# Minibinder mutants against MJ0691

The binder covered a long, mostly helical surface of MJ0691, a DNA-binding protein from Archaea. Much of this surface was one helical stretch, rich in lysine, glutamate and glutamine at one end and with more alanine and leucine further along. A later helix of the target adjoined it. The binder, a 72-residue miniprotein, lay along this surface with its second helix, which held every position mutated below.

Target sequence: MDVEEIKRKKLLELQKKLAEQQQQEEALLEAEMQKRALLRKILTPEARERLERIRLARPEFAEAVEVQLIQLAQLGRLPIPLSDEDFKALLERISALTKRKREIKIVRK

Starting binder sequence: SEEELKEVEAMLKKAEATLKKIKKKIKAAAAAGDDDDDNELNILFLKYNYQLTKYKIAKLQFKQNQLKKALQ

This is the structural model for those sequences.
């Protein structure tokens, strides 16, 4: 196998890898778009603004909240659209469950 | 390892079957022509799950290709 054939095989492999990465990114962007469309239907404008603030400050918590919202909505266990008042109550409940989990692991003084 | 490759290929087969099922449900919901909010919301859920499944498939295909290269 000569040098030009090796270079050609490496270029084709690189092109395939780049295409695979692009495919992953496109699928993720499409999923995010559909998630945003869902949340627009599930939440009132005020609740969406609160979620955006949470996303900026604590992106991992926001992700967990979004997953929970979509799951509860899909099961028919949320009033749709969810008001900001009800969203705040849900956030406090999710936050309390997360805090309790951490306190079980960490002994309180 | 060849065991990891077989696991990834099984997961791909399952994910591709799920994608086909979701696509059929989207087609059925759209064909119903129902314009109510419940049907619209159901279609949005199906489209979201469709895209998540596509993302899972893309990740598994990438892992499959890495494992195949490692076994050469």
């Amino acid at each position: 196998m000569d040098v030009e054939e090796i270079k050609r095989k490496k270029l084709l492999e690189l092109q395939k890898k780049l295409a695979e990465q692009q495919q992953q990114e496109e699928a993720l962007l499409e999923a995010e778009m559909q998630k945003r469309a869902l949340l627009r239907k599930i939440l009132t404008p005020e609740a969406r603004e609160r979620l955006e603030r949470i996303r900026l400050a604590r992106p991992e918590f926001a992700e967990a909240v979004e997953v929970q919202l979509i799951q509860l909505a899909q099961l028919g266990r949320l009033p749709i659209p969810l008001s900001d008042e009800d969203f705040k109550a849900l956030l406090e409940r999710i936050s309390a469950l997360t805090k309790r989990k951490r306190e079980i692991k960490i002994v309180r003084k | 390892s060849e065991e990891e490759l077989k696991e990834v290929e099984a997961m791909l087969k399952k994910a591709e079957a799920t994608l086909k099922k979701i696509k059929k449900k989207i087609k059925a919901a759209a064909a119903a022509g129902d314009d109510d909010d419940d049907n619209e919301l159901n279609i949005l859920f199906l489209k979201y799950n469709y895209q998540l499944t596509k993302y899972k498939i893309a990740k598994l295909q990438f892992k499959q290709n890495q494992l195949k290269k490692a076994l050469q």

All structures and binding outcomes described here came from computation, and none was measured. A script chose the mutations. Each mutant was made from, and compared with, the best design up to that point, called the parent.

Mutant 1. Y48→D + Y55→W. Binder Y48 had rested against target Q34, K35, L38 and I70, and binder Y55 against target Q24, A27 and L28. Predicted affinity fell sharply, and the parent was kept. The mutant could not be placed reliably on the target, so its contacts were unknown. A short, charged aspartate would be a poor cover for leucine and isoleucine, and tryptophan may have been too bulky at 55, but the two effects could not be separated.

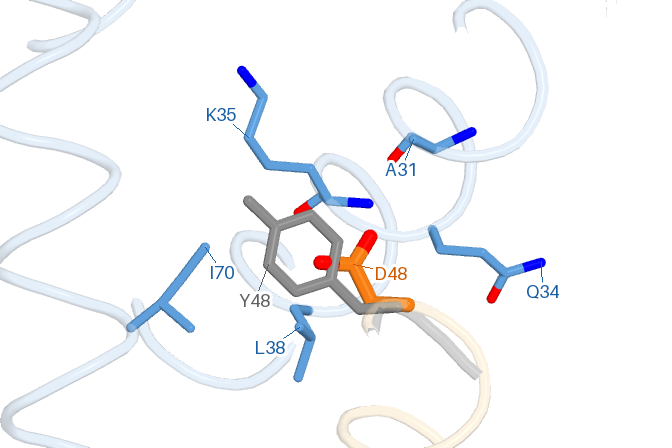
Y48→D laid onto the parent's pose near target Q34, K35, L38 and I70, with the old side chain in gray, the new one in orange and target residues in blue. Throughout, dashed lines are the polar contacts of just the one model drawn; the text counts only contacts that most of the models share.

Mutant 2. F62→Y. The binder's phenylalanine had lain against target K17 and E20. The prediction was essentially unchanged, and the mutation was not carried forward. Tyrosine kept the contact with E20 but not the one with K17. Among such polar, flexible neighbours, the added hydroxyl could probably stay in water at little cost or benefit.

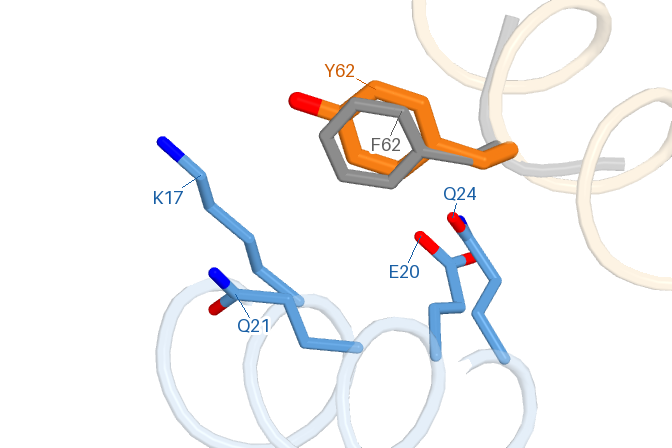
F62→Y with target K17, E20, Q21 and Q24.

Mutant 3. Q61→R. Binder Q61 had only grazed target Q23. This mutant came out level with the parent in the prediction and was set aside. The arginine found no lasting partner on the target. Although the acidic target E20 was on the same stretch of helix, the new positive charge formed no salt bridge and presumably faced solvent.

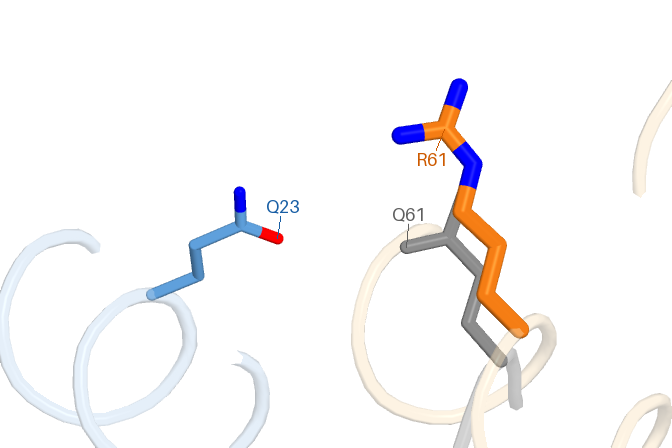
Q61→R with target Q23.

Mutant 4. Y48→E. The binder's tyrosine had spanned target Q34, K35, L38 and I70. The mutant came out far behind in the prediction, so Y48 stayed. No dependable binding arrangement was found. As a single mutation, this showed that changing position 48 was enough to disrupt the modelled complex. Glutamate might in principle pair with target K35, but removing a ring from L38 and I70 and putting a charge beside them probably cost much more.

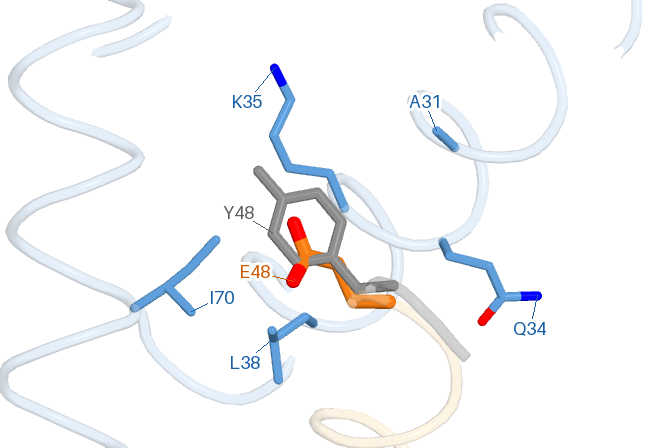
Y48→E with target A31, Q34, K35, L38 and I70.

Mutant 5. L41→I + F62→Y. Binder L41 had made glancing contact with target L38, K41 and I80, while binder F62 had met target K17 and E20. Predicted affinity held roughly steady, and neither mutation was retained. The isoleucine settled against target K41, and the tyrosine this time leaned on K17. Both were conservative substitutions near the ends of the interface, where there seemed to be room for small changes in shape.

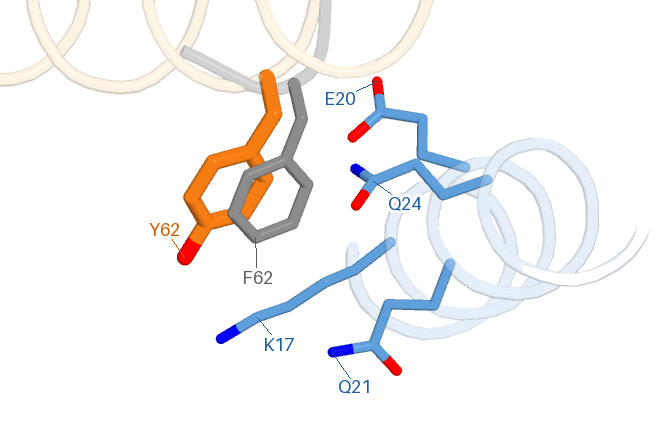
F62→Y with target K17, E20, Q21 and Q24.

Mutant 6. L41→F + Y48→F. Binder L41 had brushed target L38, K41 and I80, and binder Y48 had sat against target Q34, K35, L38 and I70. The pair lowered predicted affinity by a wide margin and was dropped. Yet binder F41 reached target L38, K41, I42, A73 and I80, and binder F48 kept the tyrosine's neighbours and added target A31. The contacts did not explain the loss. Crowding at 41 or the missing hydroxyl at 48 could have been responsible, but neither mutation was tested alone.

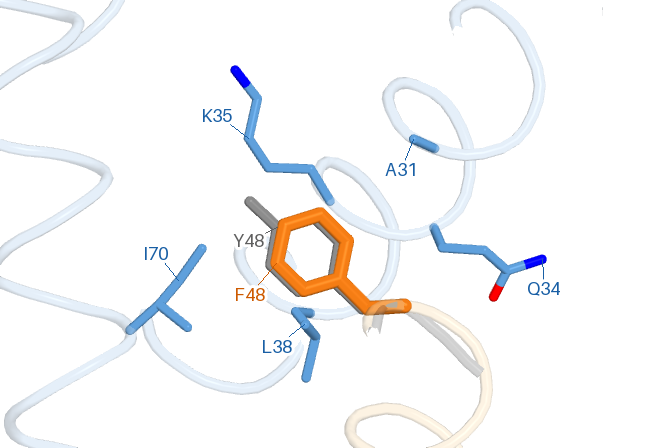
Y48→F with target A31, Q34, K35, L38 and I70.

Mutant 7. L44→F + Y48→L. Binder L44 had contacted target L38 and K41, and binder Y48, one turn along, had covered target Q34, K35, L38 and I70. In the prediction the mutant finished well behind the parent, which was kept. Its position on the target was too uncertain to yield contacts. The mutations exchanged an aliphatic side chain and a ring while leaving the patch hydrophobic, which suggested that shape mattered around target L38. Either change could have caused the loss.

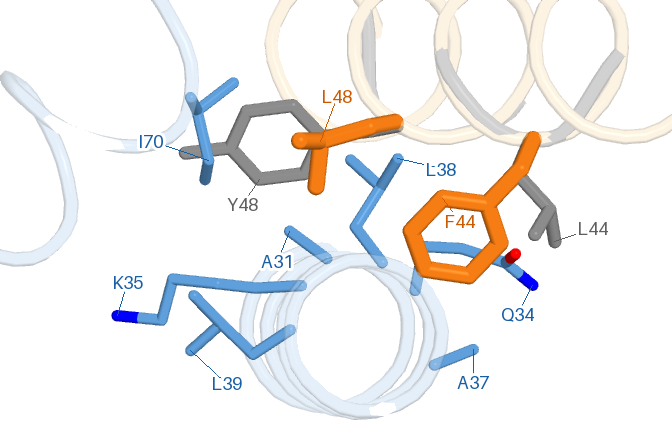
Y48→L and L44→F laid onto the parent's pose, with target residues including Q34, K35, A37, L38 and I70.

Mutant 8. Q51→Y. The binder's glutamine had lain over target E30 and A31. Predicted affinity rose, and this mutant became the parent. Tyrosine kept both contacts and extended to target Q34. Its flat ring probably covered the small alanine and the methylene groups of the flanking glutamate and glutamine better than a flexible amide did, while its hydroxyl suited the polar surroundings.

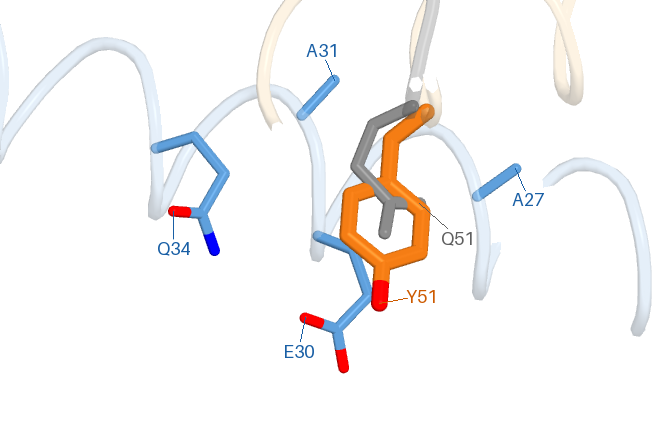
Q51→Y with target A27, E30, A31 and Q34.

Mutant 9. A58→Q + F62→Y. In the parent, now carrying Y51, binder A58 had touched target Q24, and binder F62 had skimmed target K17, E20 and Q24. The prediction barely moved, and the parent stood. Q58 met target Q23 and Q24 and formed a hydrogen bond to the backbone of Q24, while Y62 lightly touched target E20 and Q24. Elsewhere, binder N65 lost its hydrogen bond to target E20. The gain and the loss may have cancelled.

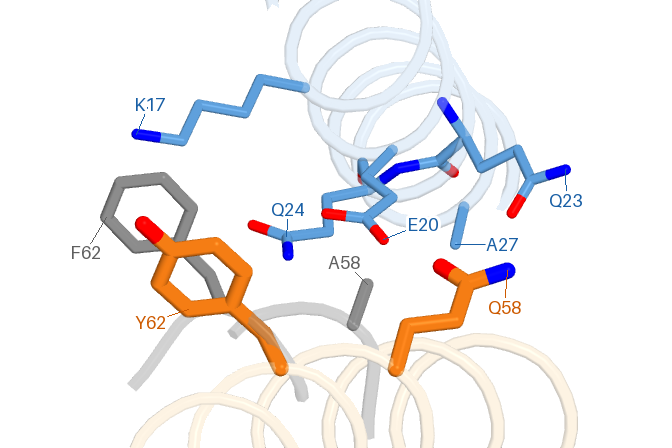
A58→Q and F62→Y with target K17, E20, Q23, Q24 and A27.

Mutant 10. E40→D. Binder E40 had lain against target K41 and formed a salt bridge with it. No real difference in affinity was predicted, and E40 was kept. Aspartate, shorter by one methylene, made only faint contact with the lysine and no salt bridge. An ion pair at the edge of an interface competes with water, which may be why this one was worth so little.

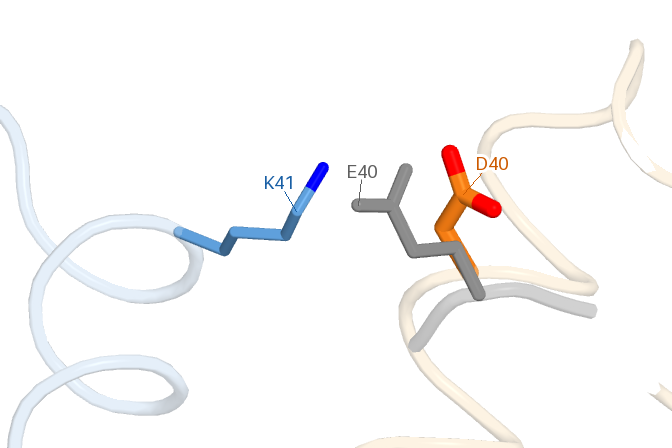
E40→D with target K41.

Mutant 11. L52→I + F62→Y. Binder L52 had rested on target A31, and binder F62 had been in light contact with target K17, E20 and Q24. A steep fall in predicted affinity followed, and both mutations were discarded. The modelling gave no trustworthy complex. Since F62→Y had been tolerated in mutants 2, 5 and 9, L52→I was the likelier cause, though it was never made alone. Isoleucine branches next to the backbone, which could have disturbed the helix or its close approach to A31.

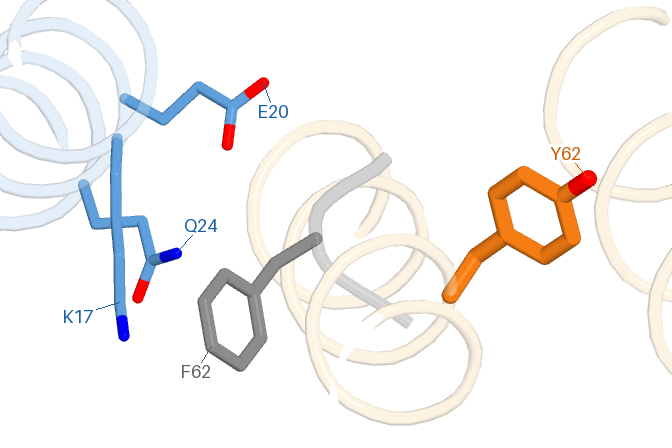
F62→Y laid onto the parent's pose, with target K17, E20 and Q24.

Mutant 12. A58→Y + K59→N. Both binder residues had faced target Q24, A58 closely and K59 only marginally. Mutant and parent were about even in the prediction, so the parent remained. Y58 spread over target Q23, Q24 and A27, and N59 still just reached Q24. The hydrogen bond from binder N65 to target E20 disappeared, as it had in mutant 9. A larger residue at 58 may have gained local contact while shifting the end of the helix.

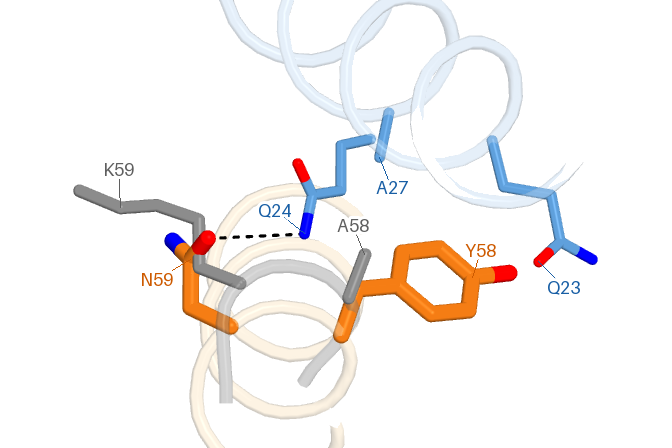
A58→Y and K59→N with target Q23, Q24 and A27.

Mutant 13. K59→R. The binder's lysine had been at the fringe of target Q24. Predicted affinity neither rose nor fell appreciably, and the mutation was not adopted. Arginine made fuller contact with Q24, but no hydrogen bond or salt bridge appeared. Extra contact between flexible polar side chains apparently added little here.

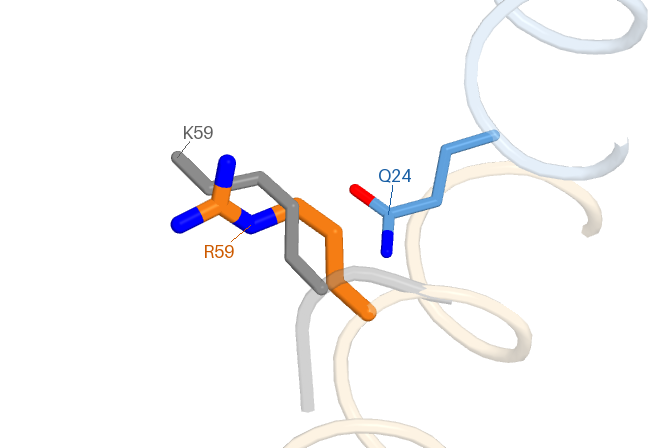
K59→R with target Q24.

Mutant 14. F45→W. Binder F45 had nestled among target L38, I70, A73 and Q74, where the two helical stretches met. The prediction put this mutant far behind, and F45 was retained. No convincing bound structure emerged. Tryptophan is also aromatic and largely nonpolar, so the likely problem was that its larger double ring did not fit a site that accommodated phenylalanine.

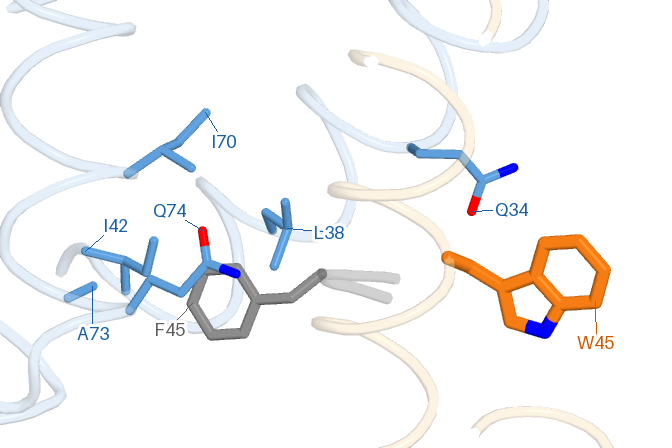
F45→W laid onto the parent's pose, with target residues including L38, I70, A73 and Q74.

Mutant 15. F45→Q. The same binder phenylalanine had contacted target L38, I70, A73 and Q74. Predicted affinity dropped heavily, leaving the parent in place. Here too the binder had no well-defined position on the target. Glutamine would have replaced the ring with a polar amide in a mostly hydrophobic site. Together with mutant 14, this suggested that position 45 needed both nonpolar character and a particular size.

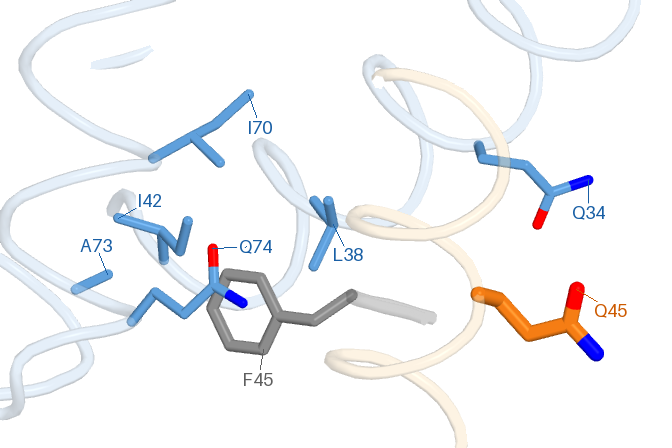
F45→Q laid onto the parent's pose, with target residues including L38, I70, A73 and Q74.

Mutant 16. Y55→A. Binder Y55 had leaned on target Q24 and L28. This mutant came out ahead in the prediction and took over as the parent, now with Y51 and A55. The alanine sat against target A27 and L28, and neighbouring binder K54 gained a contact with A27. Removing the ring probably let the helices lie closer together, and alanine also favors helix formation. This reading was consistent with the loss in mutant 1, which had tryptophan here, although that mutant had also lost Y48.

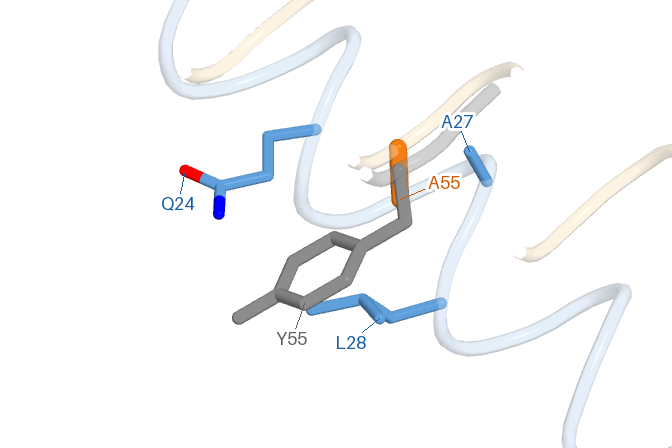
Y55→A with target Q24, A27 and L28.

Mutant 17. N65→T + Q66→T. Binder N65 had hydrogen-bonded to target K16 and E20, while binder Q66 had had no consistent contact with the target. The pair raised predicted affinity, and both mutations passed into the new parent. T65 kept a hydrogen bond to E20, lost the one to K16 and lay against target K17, which T66 also grazed. Binder Q61 came into contact with E20. Threonine offers a hydroxyl for a carboxylate and a methyl for a lysine's hydrocarbon chain, which may have seated this end better. The gain could not be assigned to either mutation.

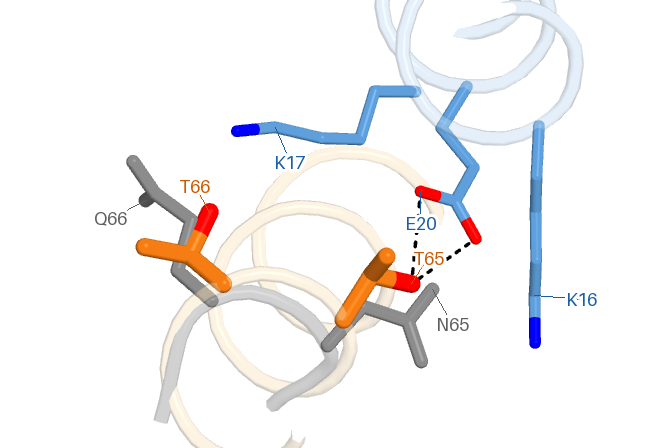
N65→T and Q66→T with target K16, K17 and E20.

Mutant 18. E40→P. Binder E40 had again been resting on target K41 and forming a salt bridge with it. The predicted result was close to the parent's, and the mutation was left out. Proline had no persistent contact with the target. As in mutant 10, the salt bridge appeared dispensable. Proline often disrupts helices, but was probably tolerated because position 40 lay near the start of this one.

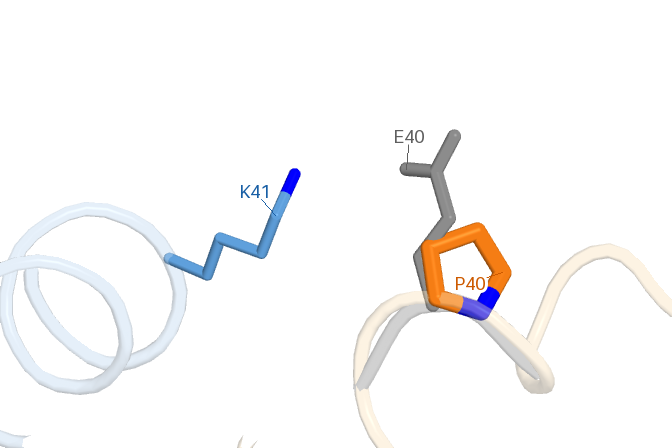
E40→P with target K41.

The best design overall was mutant 17, carrying Q51→Y + Y55→A + N65→T + Q66→T relative to the start. It came out far ahead of the starting binder in the prediction, and its interface was modelled with confidence.

Final binder sequence: SEEELKEVEAMLKKAEATLKKIKKKIKAAAAAGDDDDDNELNILFLKYNYYLTKAKIAKLQFKQTTLKKALQ

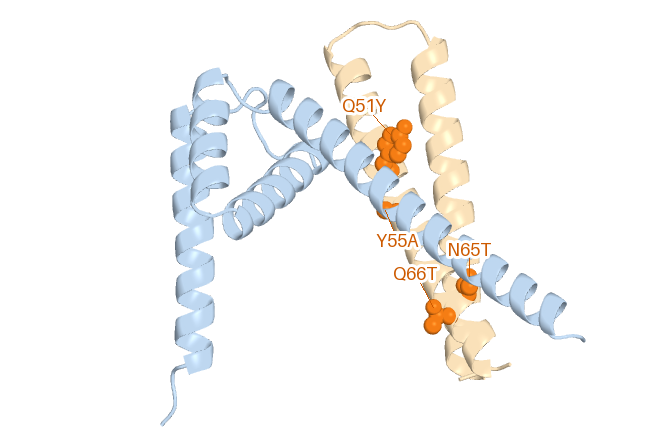
The whole final complex, with the target in pale blue, the binder in pale orange and the side chains that differ from the start as orange spheres.

The predictions favored a binder helix anchored on the hydrophobic patch around target L38 and I70. Binder F45 and Y48 carried this part of the interface, flanked by L44 and by L52 over target A31. Position 45 favored phenylalanine over both a larger ring and a polar amide. Position 48 did poorly with an acidic residue, and every mutant that replaced its tyrosine came out far behind in the prediction. The paired mutations that included L41→F, L44→F or L52→I also argued for caution, without establishing individual blame.

Further along, the predictions favored a tyrosine at binder 51 over target E30, A31 and Q34, and a small residue at 55 against target A27 and L28. At the polar end they favored threonines at 65 and 66 together, beside target K17 and with T65 hydrogen-bonded to target E20. Binder positions 40, 58, 59, 61 and 62 accepted substitutions with little predicted effect, and added contacts there brought no clear gain. The changes to avoid, on these predictions, were charge, polarity or extra bulk in the hydrophobic anchor, and a large ring where the helix passed target A27 and L28.